# Shaping a minibinder against a NOT2/NOT3/NOT5 domain

A lone tryptophan sits on a strand in this binding site, among helices bearing phenylalanines and a tyrosine. The target is a NOT2/NOT3/NOT5 C-terminal domain-containing protein from Pancrustacea, and the binder is a helical miniprotein of 73 residues.

Target sequence: MFSNQLFRLVVKIELIGEAYCDGDNNGHETLLLVLAHMQQLPHSDTVEFFQRLSPETLFFVFYYMEGTKAQYLAAKALKKQSWRFHTKYMMWFQRHEEPKIINEEFEQGTYIYFDYEKWGQRKKEGFTFEYKYLEDRDLN

Starting binder: SPSEDAESFLRSLASIMANVLTIDGKASLRRLRRQARAVPDPKLRALQLDTWDDFADVVKTAYGIDAGDDDDQ

Here is the predicted structure of the unmutated complex.
């Protein structure tokens, strides 16, 4: 279903997306702007579009579209909604409340997580989220 | 398999969304929804339909496009 290759591909897709957006605003883009006006370009390949989708839709895209820009955008949207990816369980976690314990190596408390095997959100109390398993690479 | 069906559905949806403003894009979205309704597994069927509805709602609210328009005149 998913693999470590997913992780590497997400990094590359963000760099490509930034270059593409920046190149469209120069004066030689007049023909492209006219074509876009005549037939509105879809904006479904942006983080802003994906942020409007429900969490279940974002999880569906994330787990089933390996190696795609859509997977990257779903992950980025989930991170903007305070979800964090746990690389040992390969599941998304979100703080249910402020952790009771926080230090440089882990945090501990109550979390909501998405269980991709049972396909649903679940709650875990007294969970230790070790930061060595946190996927938090800066995709810049 | 159900996993392959789910991936195929999402790839089709993503591809259609790239051209959602075209006549072919709207027809393709409607066809995709009919295919999702025919999925035998009830959990996967519900997930695909909910996902389709979620995308369609965003397209409608963000761009003013009604992908569910069947041209009922």
């Amino acid at each position: 279903m998913f693999s470590n290759q997913l992780f590497r591909l997400v990094v590359k897709i963000e760099l490509i997306g930034e270059a593409y957006c920046d190149g469209d605003n120069n004066g030689h883009e007049t023909l492209l702007l006219v074509l876009a006006h005549m037939q509105q370009l879809p904006h479904s390949d942006t983080v802003e579009f994906f942020q409007r989708l429900s969490p279940e839709t974002l999880f569906f895209v994330f787990y089933y579209m390996e190696g795609t820009k859509a997977q990257y955008l779903a992950a980025k949207a989930l991170k903007k909604q305070s979800w964090r990816f746990h690389t040992k369980y390969m599941m998304w976690f979100q703080r249910h409340e402020e952790p009771k314990i926080i230090n440089e190596e882990f945090e501990q408390g109550t979390y909501i997580y998405f269980d991709y095997e049972k396909w649903g959100q679940r709650k875990k109390e007294g969970f230790t989220f070790e930061y060595k398993y946190l996927e938090d690479r800066d995709l810049n | 398999s159900p996993s392959e069906d789910a991936e195929s559905f999402l790839r089709s949806l993503a591809s259609i969304m790239a051209n959602v403003l075209t006549i072919d894009g709207k027809a393709s979205l409607r066809r995709l929804r009919r295919q999702a309704r025919a999925v035998p597994d009830p959990k996967l069927r519900a997930l695909q339909l909910d996902t389709w509805d979620d995308f369609a709602d965003v397209v409608k609210t963000a761009y003013g496009i009604d992908a569910g328009d069947d041209d009922d005149q």

Every structure and change in binding here comes from computation, not experiment. The starting binder has no reliably modelled position on the target. Each trial makes replacements in the binder and is compared with the running best.

## The surface around target F60

Trial 1 combines L47I and Q48M in the binder's third helix and is predicted to be helpful. The binder now settles into a definite pose, with I47 against target F60 and W119, and M48 against F60. Trading a polar amide for methionine plausibly suits this aromatic surface, though neither replacement is tested alone. Both enter the running best.

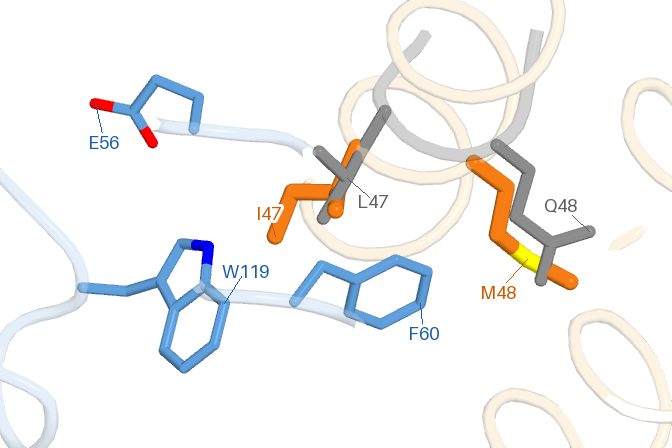
L47I and Q48M near target E56, F60 and W119, with old side chains gray, new ones orange and target residues blue. These views use one predicted model apiece and draw its polar contacts as dashes; the description keeps to bonds found in a majority of the models.

Trial 2, L10F with L44M, is predicted to be very harmful. Binder L10, in the first helix, had nestled against target F60, V61 and M65, while L44, in the third, touched F60. The variant cannot be placed with confidence. A rigid ring may crowd the space that L10 fills, but L44M could also contribute. Both leucines stay.

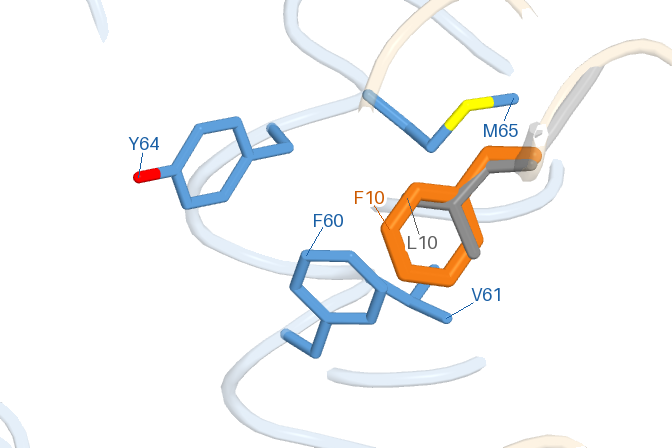
L10F laid onto the earlier pose, beside target F60, V61, Y64 and M65.

## Around target F49 and F50

In trial 3, M17K is predicted to be harmful. Binder M17, on the first helix, had rested on target F49, and with lysine the pose becomes uncertain. The side chains are similar in length, so the likely cost is bringing a charge to a hydrophobic surface. Methionine remains.

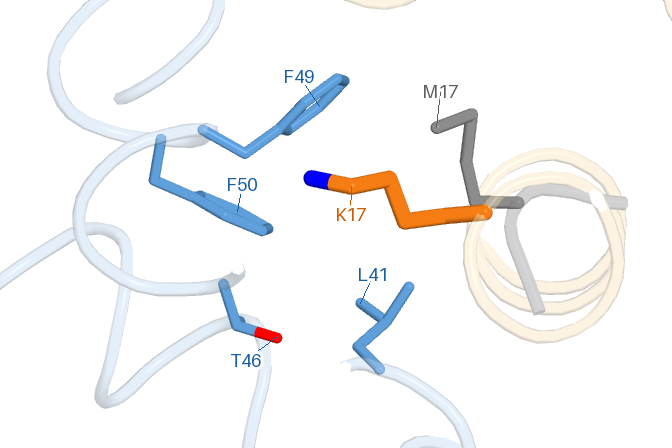
M17K laid onto the earlier pose, near target L41, T46, F49 and F50.

Trial 4 makes A14Y, one turn back along that helix, and is predicted to be helpful. Alanine made no consistent contact, whereas tyrosine reaches target F50 and A70, apparently covering nonpolar surface that a methyl group could not. Binder L21 also gains target L41, while M17 leaves F49. Y14 is carried forward.

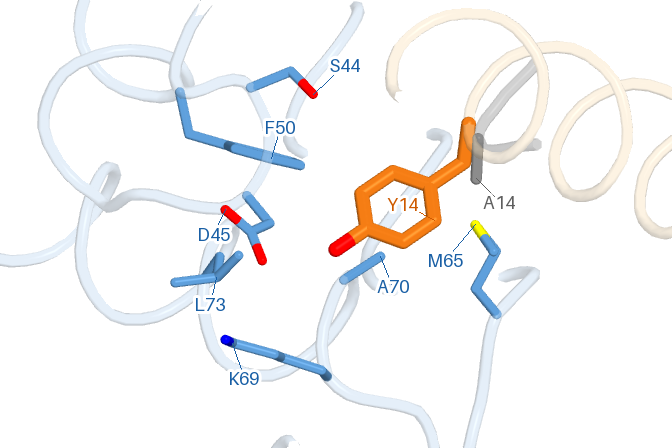
A14Y with the old binder laid onto the new pose, near target D45, F50, M65 and A70.

For trial 5, the pair M48E and F55Y is predicted to be severely harmful. Binder M48 had covered target F60, and F55, also in the third helix, had lain against F49, L53 and T57. No dependable pose survives. A carboxylate or a hydroxyl can be costly to bury without a partner, so either could be responsible. Neither is kept.

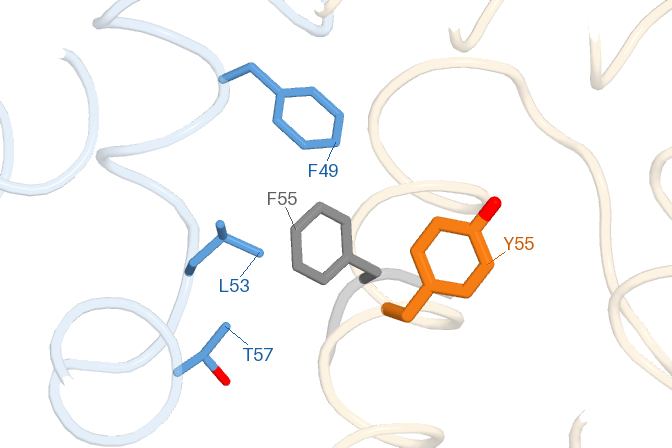
F55Y laid onto the earlier pose, beside target F49, L53 and T57.

V59F, in trial 6, is predicted to be helpful. Both valine and phenylalanine touch target F49 from the third helix, but the ring presumably offers a broader face. Contacts shift elsewhere too: binder R11 meets target M65, M17 meets D45, and Y14 forms a hydrogen bond to D45, while L21 and Y63 lose L41 and P42, respectively. F59 joins the running best.

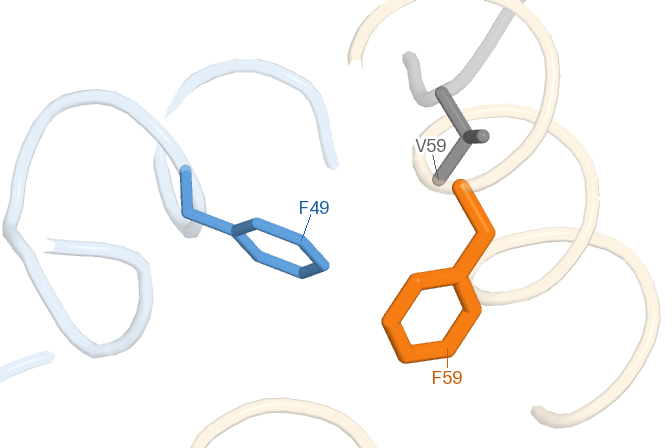
V59F beside target F49.

## The margins of the interface

Trial 7 pairs L21Q with T61D and is predicted to be helpful. Binder L21, in a loop, had touched target P42, whereas glutamine has no regular partner. Position 61, in the third helix, only grazes target R52 before and after. Aspartate might benefit from that nearby positive charge, but no salt bridge appears, and the contacts leave the gain unexplained. Both replacements are retained.

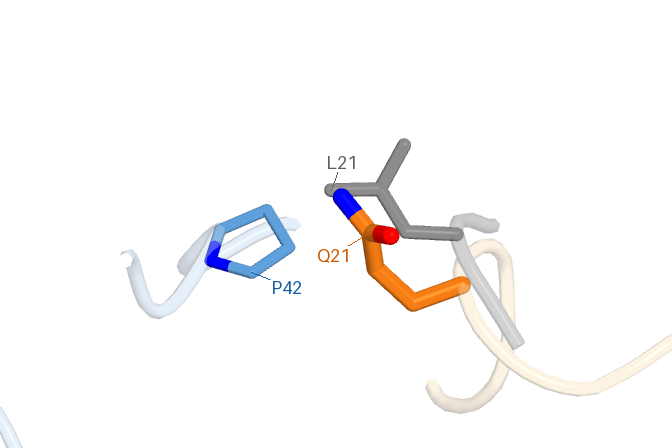
L21Q near target P42.

The W52F replacement of trial 8 is predicted to be strongly harmful. Neither ring at this third-helix position makes lasting contact with the target, yet binder M17 loses its contact with target F50. The tryptophan may support the binder's own fold and so position other side chains. W52 stays.

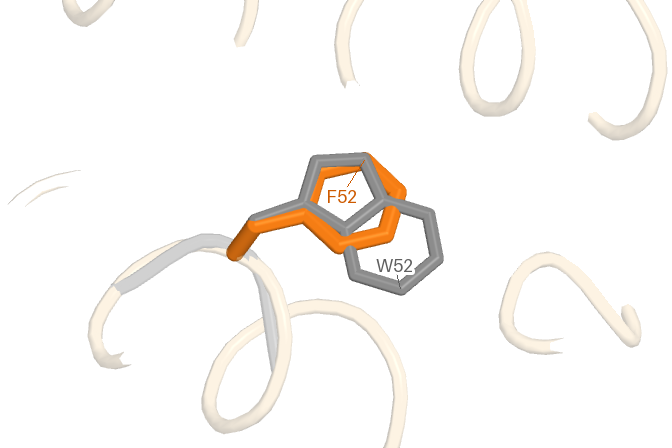
W52F with the old binder laid onto the new pose, with no target residue close enough to draw.

## The first helix and its neighbours

Trial 9 brings together E7M and L10F and is predicted to be very harmful. Binder E7 had merely brushed target Y64, while L10 sat against F60, V61 and M65. The model again fails to settle on a pose. Because L10F is shared with trial 2, it is the stronger suspect, although it is never tested alone. The running best is unchanged.

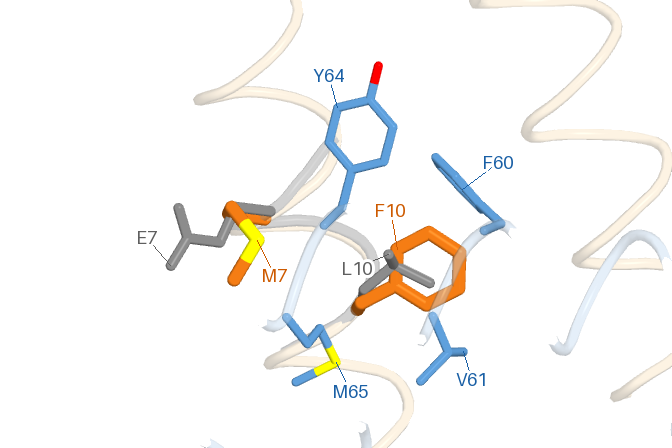
L10F and E7M laid onto the earlier pose, near target F60, V61, Y64 and M65.

With M17F and I47L, trial 10 is predicted to be harmful. Phenylalanine keeps backbone hydrogen bonding to target S44 but gives up methionine's packing against S44, F49 and F50. L47 still touches F60 and W119 and adds E56. Binder Y14 and V58 gain target M65 and L53, but D50 approaches the like-charged target E56, K43 loses its hydrogen bond to the K118 backbone, and L44 leaves F60. These shifts suggest a poorer overall fit, and the pair is dropped.

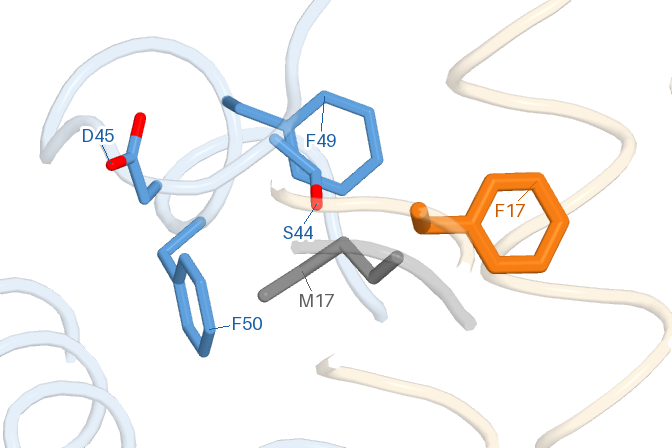
M17F near target S44, D45, F49 and F50.

Trial 11 introduces Y14M, A38S and A62V, a set predicted to be helpful. M14 keeps tyrosine's contacts with target F50 and A70 but not D45, so a ring seems unnecessary here. Position 38, in the second helix, stays clear of the target. In the third helix, V62 leans on target R52, which alanine scarcely reached, perhaps using the nonpolar stem of that arginine. The credit cannot be divided, and all three pass into the running best.

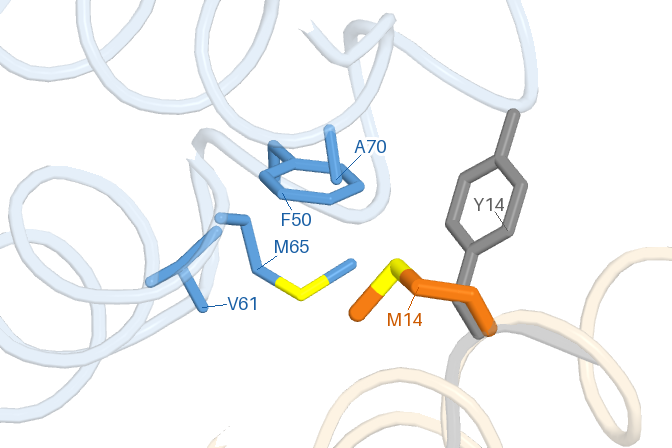
Y14M with the old binder laid onto the new pose, near target F50, V61, M65 and A70.

## Polar contacts and outlying positions

In trial 12, L10W with D54I is predicted to be highly harmful. Tryptophan puts a still larger ring in leucine's place against target F60, V61 and M65. Binder D54, in the third helix, had touched L53 and formed hydrogen bonds with S54, including its backbone, and T57. Isoleucine's side chain cannot make those bonds. Either change could explain why the pose is no longer reliable, and both are discarded.

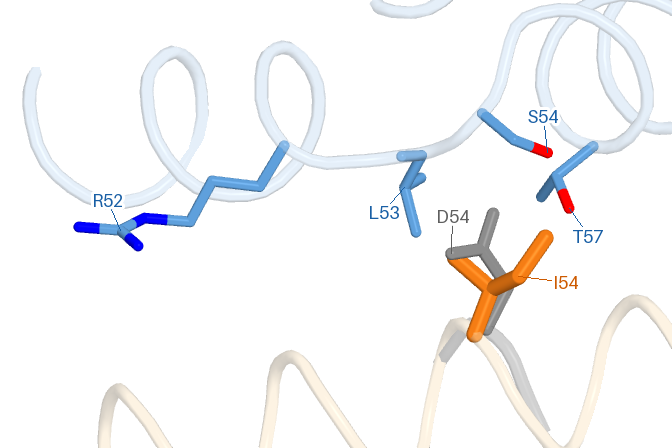
D54I laid onto the earlier pose, beside target R52, L53, S54 and T57.

Trial 13 changes the first helix with S3Y, M14R and M17F, and is predicted to be very harmful. Y3 lies against target Y64 and bonds to its backbone, where serine made only glancing contact. R14 keeps A70 and forms a salt bridge with D45 but loses F50. F17 touches S44 and F49 and also loses F50. Binder V62 gains target P42, while F59 and Y63 leave F49. The new polar bonds apparently cannot repay the lost hydrophobic contact, so none of the replacements is kept.

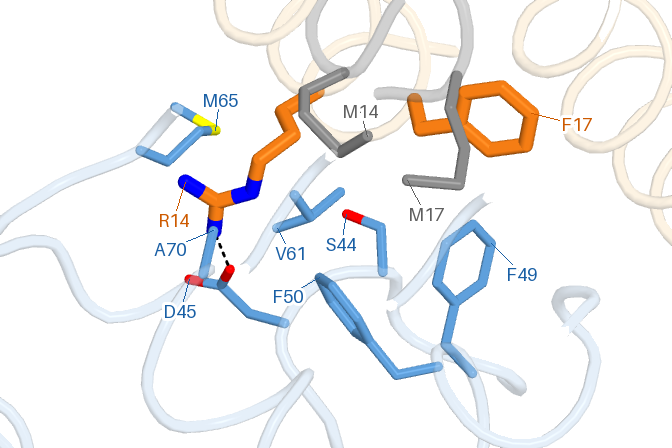
M14R and M17F near target S44, D45, F49, F50 and A70.

E7F and I47V, in trial 14, are predicted to be harmless, with no clear change. Where glutamate skimmed target Y64 and M65, F7 rests on M65. Binder M14 also gains M65 as R11 loses it, so contacts may simply be redistributed. V47 preserves isoleucine's contacts with F60 and W119. The running best keeps E7 and I47.

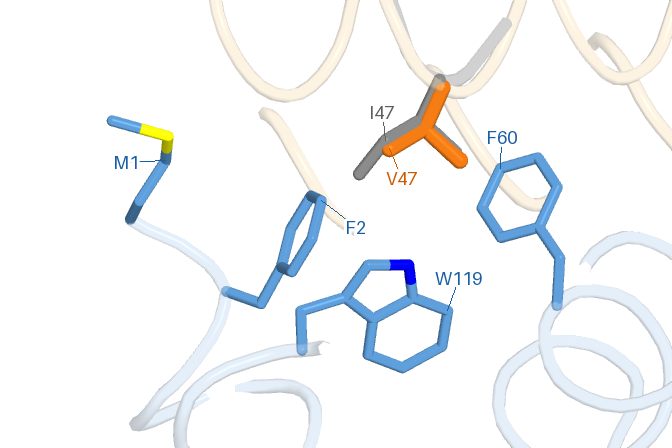
I47V near target M1, F2, F60 and W119.

Trial 15 tests R11K, which is predicted to be harmless. Both side chains reach from the first helix to target M65, probably through their similar hydrocarbon stems. With nothing gained, R11 stays.

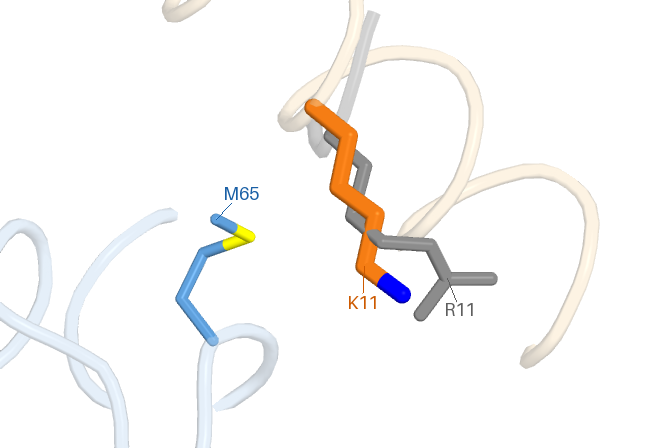
R11K beside target M65.

For V62M in trial 16, the change is predicted to be harmless and leaves the design about level. Methionine keeps valine's contact with target R52 and extends to E48 and F49, while binder S3 gains a hydrogen bond to target Q5. The extra contacts bring no evident benefit, and V62 remains.

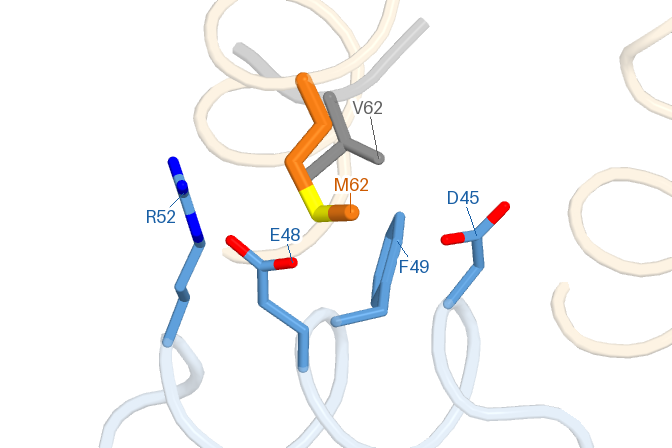
V62M near target D45, E48, F49 and R52.

## What the target asks of a binder

The best design overall comes from trial 11 and carries A14M, L21Q, A38S, L47I, Q48M, V59F, T61D and A62V. It has a confidently modelled interface and is predicted to be far better than the start.

Final binder: SPSEDAESFLRSLMSIMANVQTIDGKASLRRLRRQARSVPDPKLRAIMLDTWDDFADVFKDVYGIDAGDDDDQ

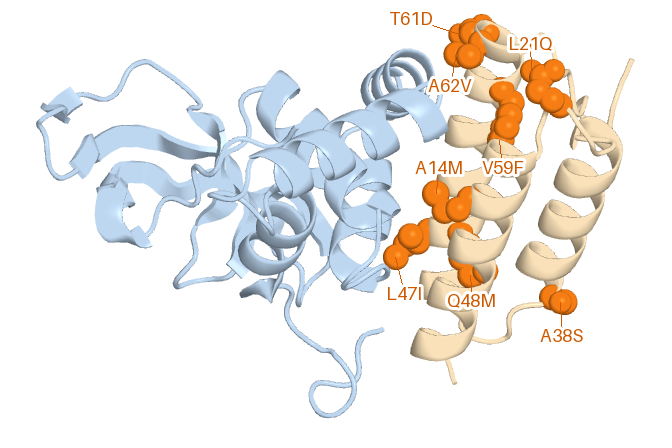
The final complex, with the target pale blue, the binder pale orange and side chains that differ from the start as orange spheres.

The predictions favor broad hydrophobic coverage from the first and third helices. Target F60 is surrounded by binder A6, F9, L10, L44, I47, M48 and T51. Leucine is the best-supported choice at 10, and isoleucine or valine suits 47, beside target W119. Target F49 and F50 favor methionine at 17, a sizeable uncharged residue at 14 and phenylalanine at 59, with binder F55, V58 and Y63 also covering F49.

The favored design retains binder D54 for hydrogen bonds to target S54 and T57, K43 for the K118 backbone, and W52 despite its lack of steady target contact. Positions 7, 11 and 62 appear more forgiving. The predictions argue against lysine at 17 and phenylalanine at 52. Less certainly, since these come only in combinations, they discourage rings at 10 or 17, charge at 14 or 48, a hydroxyl at 55 and a nonpolar side chain at 54.